# Side-chain chemistry at the interface of a nanobody and a bacterial toxin

The site on this bacterial toxin posed a problem of mixed chemistry. Its strands and helix presented apolar side chains, which favor burial, beside charged and backbone groups that need polar partners once water is displaced.

Target sequence: MKPFAWRPEKNAQLLAERRLCFEAVVVAIEAGDLLDVLEHPNPQRYPGQRILVVRLHGYIHLVPMIETEEHLFLKTIIPSRKANRVYNPSTPPGPES

Starting nanobody sequence: EVQLQASGGGLVQPGGSLRLSCAASGISLRYVVPSWYRQAPGKQREVVATILGNGKTNYQDSVEGRFTISRDMAKNTVYLQMNSLKPEDTAVYFCNAIDLLGTNNDYWGQGTQVTVSS

Backbone model:
Amino acid sequence: MKPFAWRPEKNAQLLAERRLCFEAVVVAIEAGDLLDVLEHPNPQRYPGQRILVVRLHGYIHLVPMIETEEHLFLKTIIPSRKANRVYNPSTPPGPES
Amino acid sequence: EVQLQASGGGLVQPGGSLRLSCAASGISLRYVVPSWYRQAPGKQREVVATILGNGKTNYQDSVEGRFTISRDMAKNTVYLQMNSLKPEDTAVYFCNAIDLLGTNNDYWGQGTQVTVSS
């Protein structure tokens, strides 16, 4: 498997604004929390791009990725309600307030 | 325009089998996560089976071992093979598709009736 890469400025932005980072994505993948890989729905605008479906901190995130010659390049990290509903069935909440 | 066309329902005796089909047009199954739902009279619509992009499948407990979801990417079609049918499987069955990155609502097909009775 090619090594992962990303833009350091994007990683710093994700950490500062959303408490997310690409290192956590890599750790999750290595721990078996890569749940799916989908093709990008707009291949004309984003040729060769794929979407990683990753569990991070108990919630499902979409991670757009492109494979280059040398790397698996991670573009961003997007929390997703739709994906969380499908990939992360919740435990029914108990009686609480 | 995205359309999902479900078919293959009918009347069958307990223990029998049916195969439902859901043909998609206007969107490729490569980009969506399809599921089968069912709704019995007076009950809420419930998920029966889902097939993920990597081919892994999830089933409602009451159908696991009896139903199989599958897909054919060349035909852009999702299937539900239903074996060992029981009267409690009687419902209208719907196919659904979710575009995870899209802002649109889920896509829904029209239902196909499945009736299991002696």
């Amino acid at each position: 498997m090619k090594p992962f890469a990303w833009r350091p400025e994007k990683n710093a932005q994700l950490l500062a604004e959303r408490r997310l980072c690409f290192e956590a994505v890599v750790v999750a993948i290595e721990a078996g929390d890569l749940l799916d890989v989908l093709e990008h729905p707009n291949p004309q605008r984003y040729p060769g791009q794929r979407i990683l479906v990753v569990r991070l901190h108990g919630y499902i995130h979409l991670v757009p990725m492109i494979e280059t010659e040398e790397h698996l390049f991670l573009k961003t990290i997007i929390p997703s309600r739709k994906a969380n509903r499908v990939y992360n069935p919740s435990t029914p909440p108990g009686p609480e307030s | 325009e995205v359309q999902l066309q479900a078919s293959g329902g009918g009347l069958v005796q307990p223990g029998g089998s049916l195969r439902l089909s859901c043909a998609a047009s206007g969107i490729s199954l490569r980009y969506v996560v399809p599921s089968w739902y069912r709704q019995a009279p007076g009950k809420q619509r419930e998920v029966v089976a889902t097939i993920l992009g990597n081919g892994k499948t999830n089933y409602q407990d009451s159908v696991e071992g009896r139903f199989t979801i599958s897909r054919d990417m060349a035909k852009n079609t999702v299937y539900l093979q239903m074996n060992s049918l029981k009267p409690e499987d009687t419902a209208v069955y719907f196919c659904n598709a979710i575009d995870l990155l899209g802002t649109n609502n889920d896509y829904w097909g029209q239902g196909t009736q499945v009736t299991v009775s002696s």

The structures and binding changes described here were predictions of a computational model rather than experimental observations. Residues were numbered sequentially along each chain, without an antibody numbering scheme. Each step made substitutions in the working design, the best nanobody so far, and was judged against it.

## The CDR3 and CDR2 contacts

The first step combined L100W and D106F. Binder Leu100 had rested against target Leu38, Leu62, Lys82, Ala83 and Tyr87, while binder Asp106 formed a salt bridge with target Arg85. The pair was predicted to impair binding severely, and no reliable complex emerged. The indole may have been too bulky, or the lost charge too costly.

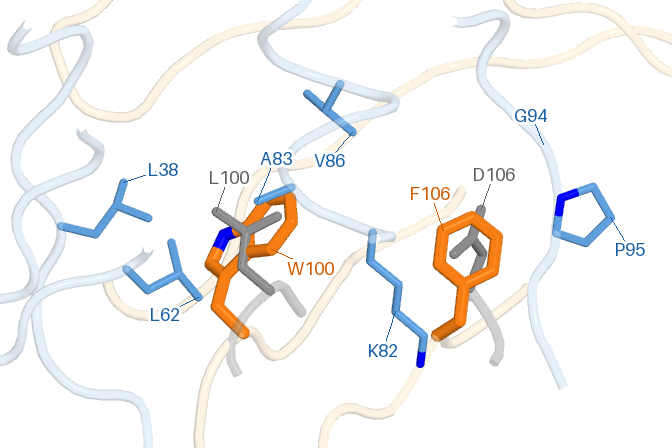
L100W and D106F near target Leu38, Leu62, Lys82 and Ala83, with old side chains gray, new ones orange and target residues blue. Here and below, any dashes link polar atoms that lie close in one sampled model; a bond that most other predictions lack is treated as absent in the text.

G53D and N54Y altered CDR2, where Gly53 and Asn54 both made backbone hydrogen bonds to target Asp36, and Asn54 also bonded to the backbone of target Leu35. By the model, this variant was far less likely to bind. Its placement was uncertain, but a carboxylate beside Asp36 and the loss of the asparagine amide were both plausible liabilities.

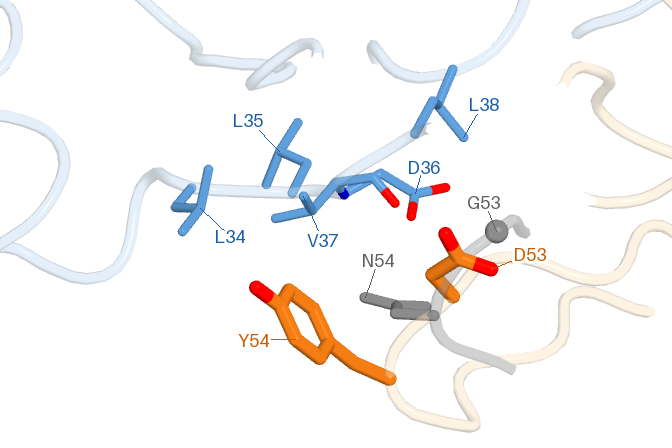
G53D and N54Y beside target Leu35, Asp36 and Val37.

Next, L52F replaced a leucine touching target Tyr87, and G53Y the glycine bonded to target Asp36. The predicted effect was neutral. Binder Phe52 added target Val86, and binder Tyr53 kept the bond while reaching target Leu38. Packing lost by binder Arg30, Tyr31 and Leu100 may have offset these gains.

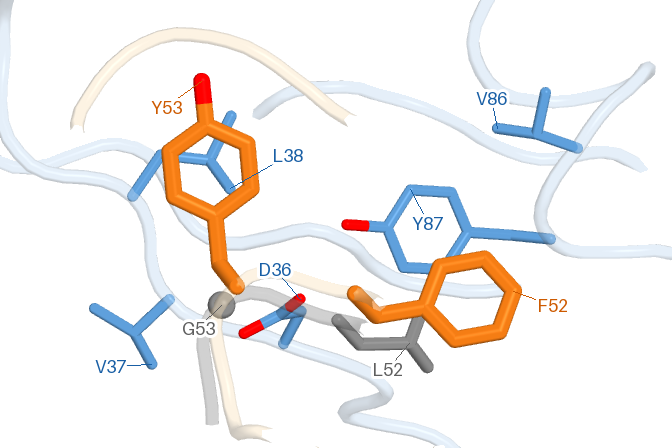
G53Y and L52F with target Asp36, Leu38, Val86 and Tyr87.

G53S came with N58K and L101F. Besides the bonded glycine, these replaced Asn58, which had no stable partner, and Leu101, which touched target His40, Pro41, Ile51 and Leu62. Predicted binding was essentially unchanged. Binder Ser53 retained the bond, Lys58 bonded to the backbone of target Val86, and Phe101 exchanged target Leu62 for Pro64 and Ile78. Binder Leu100 also lost Leu62, perhaps cancelling any benefit.

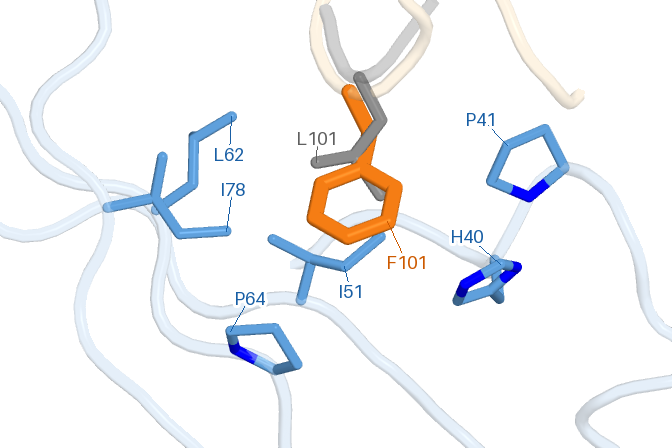
L101F among target His40, Pro41, Ile51, Leu62, Pro64 and Ile78.

L101F recurred with L52K, replacing the same CDR3 leucine and the one against target Tyr87. This combination was predicted to diminish binding. Binder Lys52 still touched Tyr87, while Phe101 left target His40 and reached Pro64 and Ile78. Placing a charge on an apolar patch was the likelier cost, as L101F had just appeared in a neutral step.

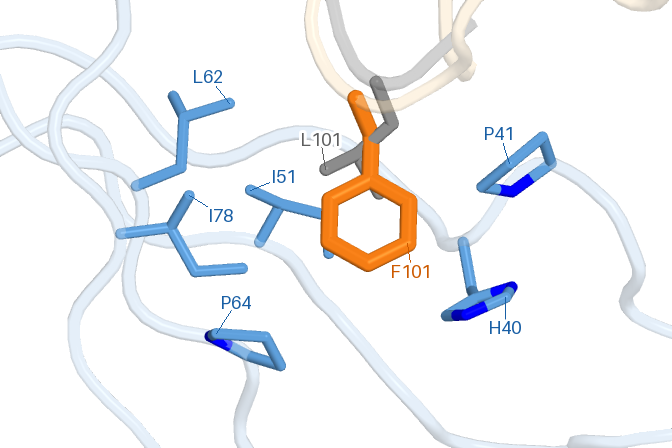
L101F with target Pro41, Ile51, Leu62, Pro64 and Ile78.

## The face of the helix

V33I, L100F and D106E were made together in the still unchanged starting design. Binder Val33 had grazed target Leu38, Val86 and Tyr87, Leu100 lay between strands and helix, and Asp106 paired with target Arg85. The model predicted improved binding, and this became the working design. Binder Phe100 added target Val86, Glu106 kept the salt bridge, and Ile33 remained marginal. Fuller packing may have outweighed the backbone bonds to target Lys82 lost by binder Asp99 and Gly102, although no substitution was isolated.

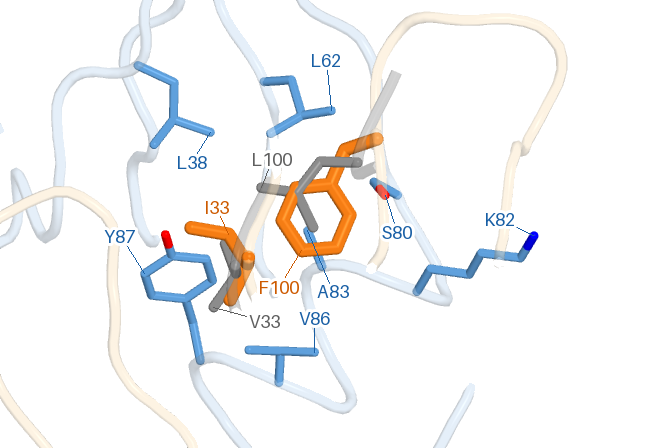
L100F and V33I near target Leu38, Leu62, Lys82, Val86 and Tyr87.

I33L, G53L and F100L then put leucine in place of the marginal isoleucine, the glycine bonded to target Asp36 and the ring against the helix. The set was predicted to be strongly deleterious, and the model could not place the binder with confidence. Leucine had served at position 100 originally, which cast suspicion on the other substitutions or their combination.

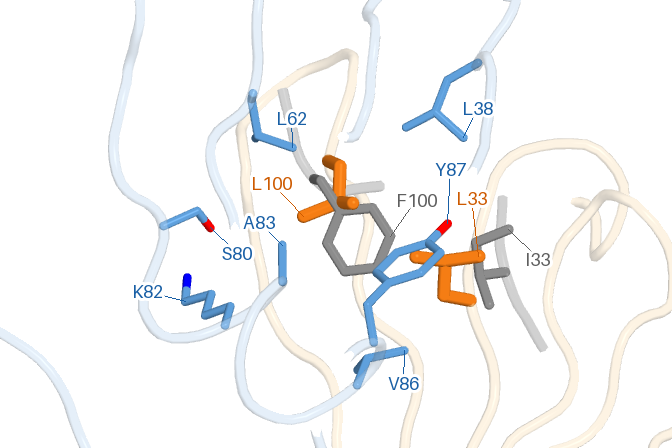
F100L and I33L near target Leu38, Leu62, Ala83, Val86 and Tyr87.

## The Pro41 loop and the Lys82 contacts

Y31F, N58G and N104D changed a tyrosine lying on target Glu39, His40 and Pro41, an asparagine brushing target Val86, and another with a backbone bond to target Lys82. Binding was predicted to diminish. Yet binder Phe31 added target Pro43 and Asp104 gained a salt bridge to Lys82, while Gly58 lost only a faint contact. The contacts did not explain the result.

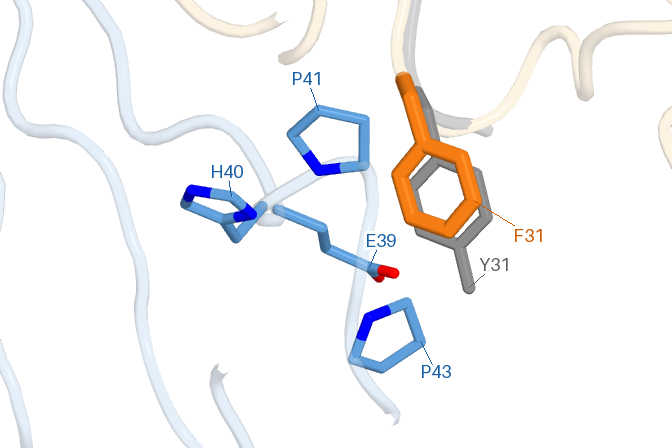
Y31F against target Glu39, His40, Pro41 and Pro43.

Y31M and N104Y revisited that tyrosine on the loop and the asparagine bonded to target Lys82. The variant was less likely to bind, by the model. Binder Tyr104 preserved the backbone bond, but Met31 touched only target Pro41, suggesting that a flexible chain covered the loop less well.

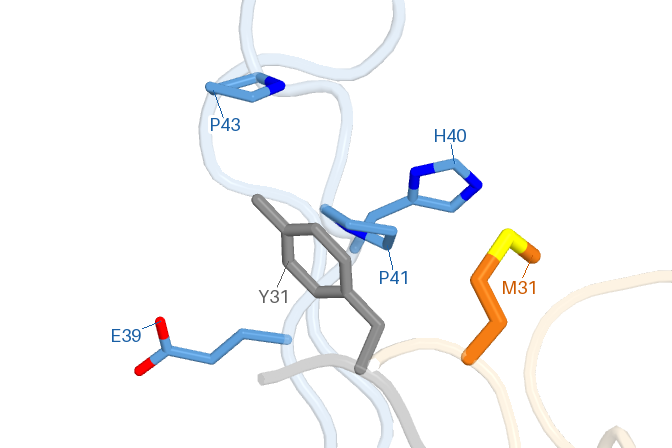
Y31M beside target Glu39, His40 and Pro41.

Y31H and N104W, at the same loop and Lys82 contacts, were joined by N54Y, which removed the asparagine bonded to target Leu35 and Asp36. A large impairment of binding was predicted, with no dependable binding geometry. N54Y had now twice accompanied this result, hinting that the strand edge needed the smaller amide.

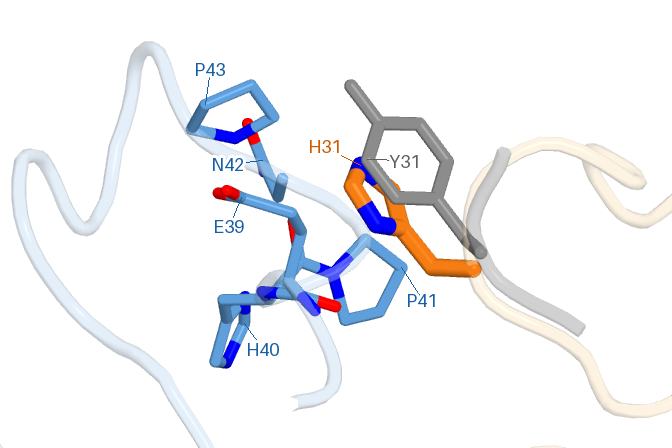
Y31H near target Glu39, His40, Pro41 and Asn42.

G53H, L101K and E106Y replaced the glycine bonded to target Asp36, a leucine now touching target Ile51 and Leu62, and the glutamate paired with target Arg85. The model judged binding far less likely and settled on no clear arrangement. Burying a lysine and removing a salt bridge could each have contributed.

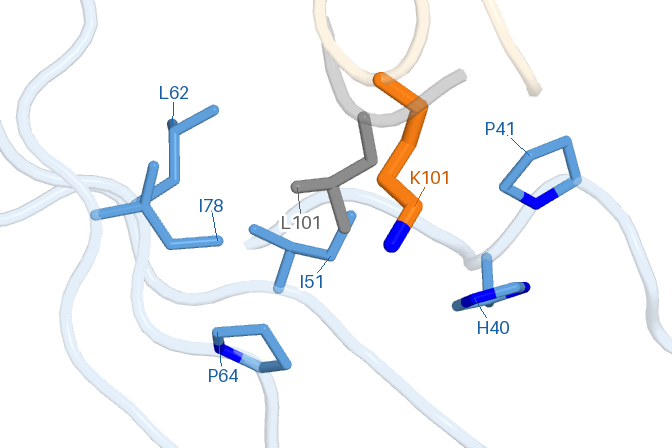
L101K among target His40, Pro41, Ile51 and Leu62.

Y31P removed the ring lying along target Glu39 to Pro41, and I98V shortened a side chain touching target Lys82. Together they were predicted to be deleterious. Binder Val98 kept its contact, whereas Pro31 retained only target Pro41, so reduced coverage or a stiffened CDR1 may have been responsible.

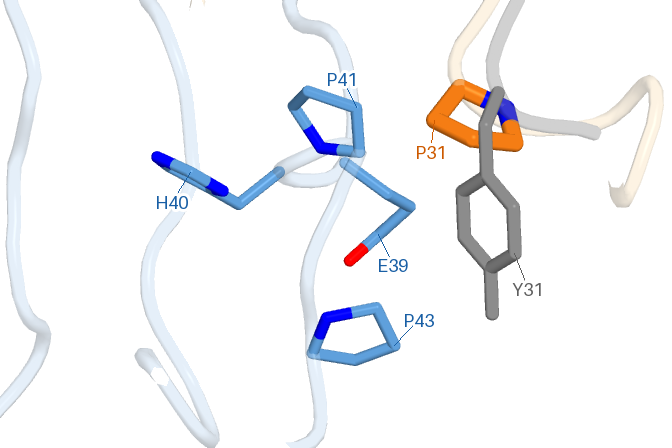
Y31P beside target Glu39, His40 and Pro41.

## The surfaces around Ile51 and Val86

L52F, N58K and L101F were then combined. The outgoing residues had touched target Tyr87, Val86 (faintly), and Ile51 with Leu62, respectively. The trio was predicted to boost binding and was carried forward. Binder Phe52 covered Val86 and Tyr87, Lys58 made only glancing contacts, and Phe101 spread over target Leu38 to Pro41, Arg50 and Ile51. Framework Tyr37 of the binder gained a hydrogen bond to target Arg85. Each substitution had appeared earlier in a neutral step, so the benefit probably depended on their combination or on the changed background.

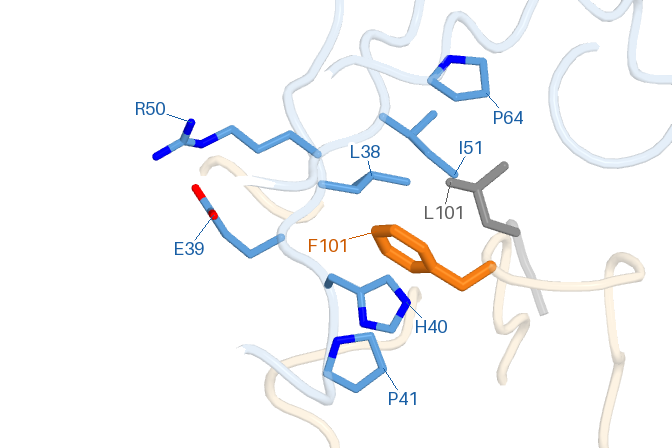
L101F against target Leu38, Glu39, His40, Pro41, Arg50 and Ile51.

K58V, I98W and F101W followed, replacing the lysine grazing the helix end, the isoleucine on target Lys82 and the newly seated ring. They were predicted to impair binding greatly. Binder Val58 reached target Pro89, Trp98 added target Ala83, and Trp101 bonded to the backbone of target Glu39. However, the binder shifted, its Phe100 leaving Lys82 and Ala83 and its Tyr37 releasing Arg85. The added bulk had probably displaced it.

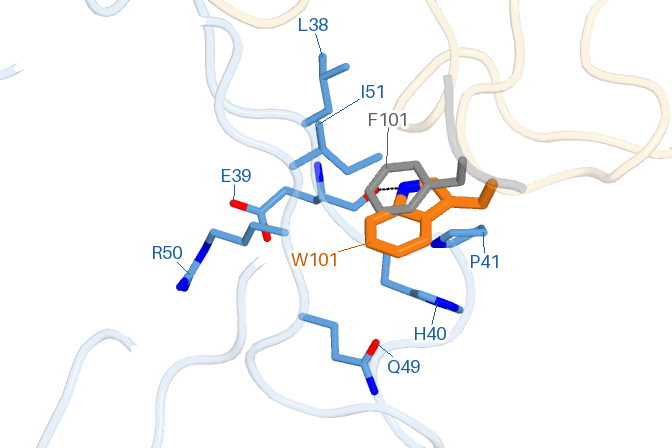
F101W with target Glu39, His40, Pro41, Gln49, Arg50 and Ile51.

Y31D, N104D and E106V altered the tyrosine on the Pro41 loop, the asparagine bonded to target Lys82, and the glutamate touching Lys82 and paired with Arg85. Predicted binding fell sharply, and the complex was poorly defined. An acid near target Glu39 and the lost salt bridge were both candidate causes.

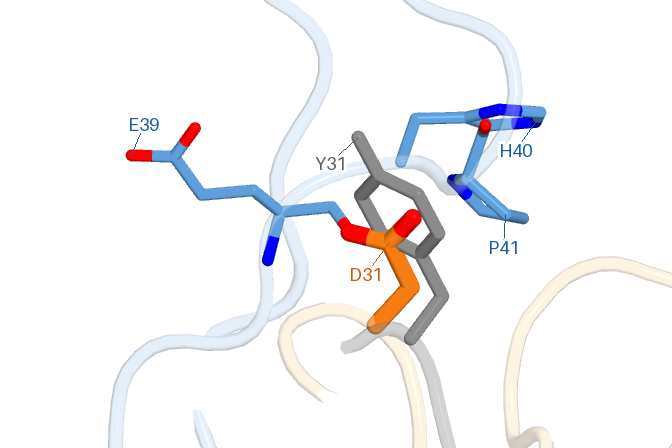
Y31D near target Glu39, His40 and Pro41.

## The strand edge and its adjoining loop

F52W enlarged the ring on target Val86 and Tyr87, while N54S shortened the residue bonded to target Leu35 and Asp36. The model found this pair strongly deleterious. Binder Trp52 kept the same partners, but Ser54 retained only the backbone bond to Asp36, and binder Tyr37 lost target Arg85. Serine was apparently too short to replace the amide, though tryptophan may have shared the blame.

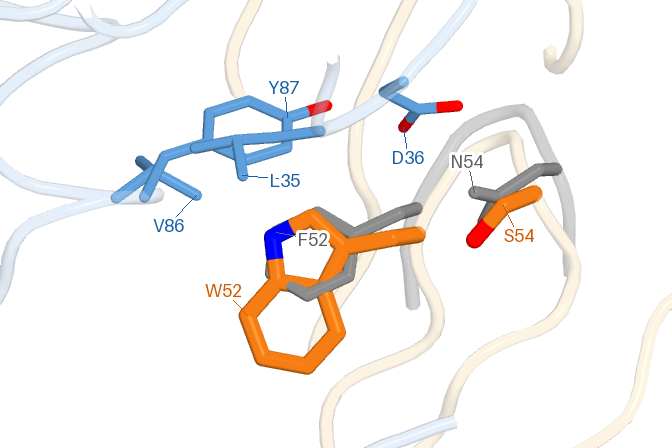
F52W and N54S with target Leu35, Asp36, Val86 and Tyr87.

Y31F and I98Q changed the residues resting on target Glu39 to Pro41 and on target Lys82. Binding was predicted to be impaired. Both replacements kept the same partners, leaving the cause unclear; the tyrosine hydroxyl or the apolar character of isoleucine may have mattered.

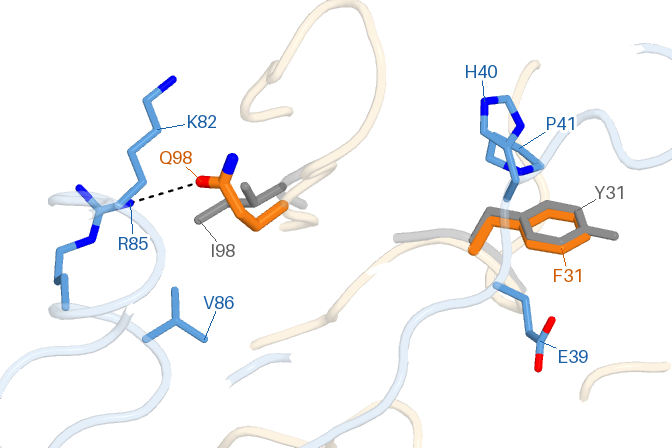
Y31F and I98Q with target Glu39, His40, Pro41 and Lys82.

G53S and G102L replaced two glycines, the first bonded to target Asp36 and the second without a lasting partner. By the model, this variant was more likely to bind, and it became the working design. Binder Ser53 added a hydrogen bond to the backbone of target Val37, Leu102 met target Pro41, and Phe101 reached target Gln49. Serine had earlier appeared in a neutral step without that extra bond, so its value probably depended on context.

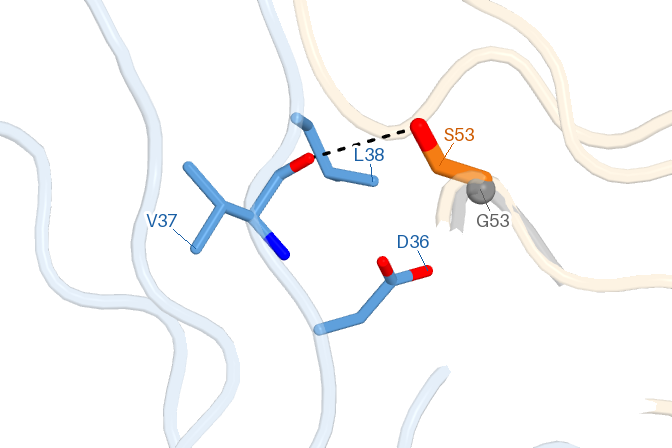
G53S beside target Asp36, Val37 and Leu38.

Y31D and F101L replaced a tyrosine now touching only target Pro41 and the ring spanning target Leu38 to Pro41 and Gln49 to Ile51. They were predicted to diminish binding greatly. Binder Asp31 still met Pro41 and Leu102 gained target His40, but Leu101 fell short of Gln49 and Arg50. Lost packing and an acid near target Glu39 offered plausible explanations.

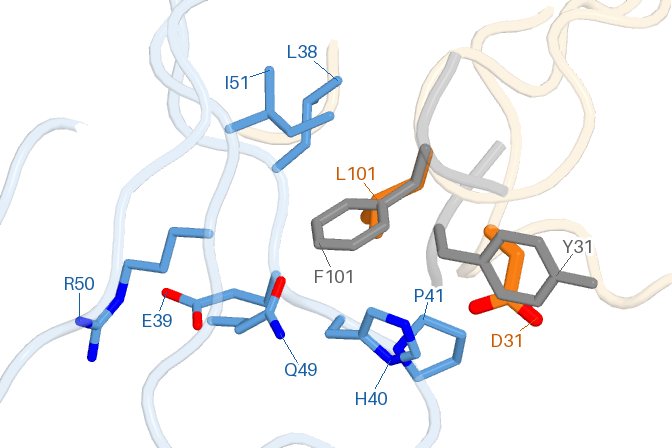
F101L and Y31D with target Glu39, Pro41, Gln49, Arg50 and Ile51.

## The interface as a whole

The best design carried V33I, L52F, G53S, N58K, L100F, L101F, G102L and D106E. It was predicted to bind far better than the starting nanobody, with a confidently modelled interface.

Final sequence: EVQLQASGGGLVQPGGSLRLSCAASGISLRYVIPSWYRQAPGKQREVVATIFSNGKTKYQDSVEGRFTISRDMAKNTVYLQMNSLKPEDTAVYFCNAIDFFLTNNEYWGQGTQVTVSS

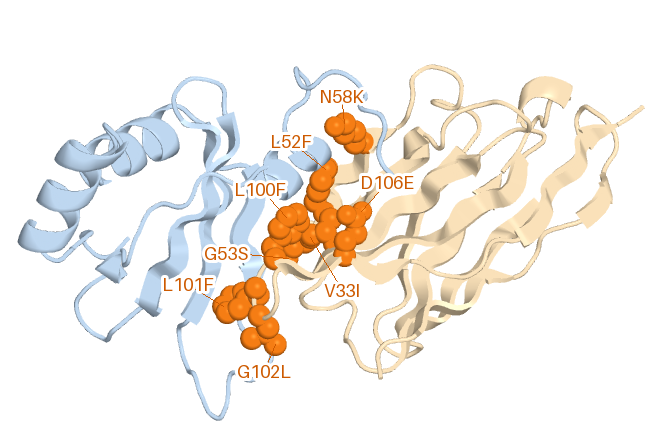
The final complex, with the target pale blue, the binder pale orange and side chains that differ from the start as orange spheres.

The predictions favored a core of phenylalanines: binder position 100 between target Leu38, Leu62 and the helix, 101 across the Pro41 loop and Ile51, and 52 on Val86 and Tyr87. Binder Tyr31 and Leu102 covered target Pro41, and every step that replaced Tyr31 lowered predicted binding, though always alongside other substitutions.

Around this core, the model favored small polar residues, binder Ser53 and Asn54, at the strand edge from target Leu35 to Val37. Target Arg85 was best served by an acid at binder position 106, supported by Tyr37. Binder Ile98 and Asn104 held target Lys82, and Lys58 bonded to the backbone of target Val86.

The predictions disfavored variants with tryptophan in the core, lysine on the apolar patches, acids near target Asp36 or Glu39, or the loss of binder Asn54 or the acid at 106. Because substitutions were always made in groups, these preferences remained inferences about individual positions.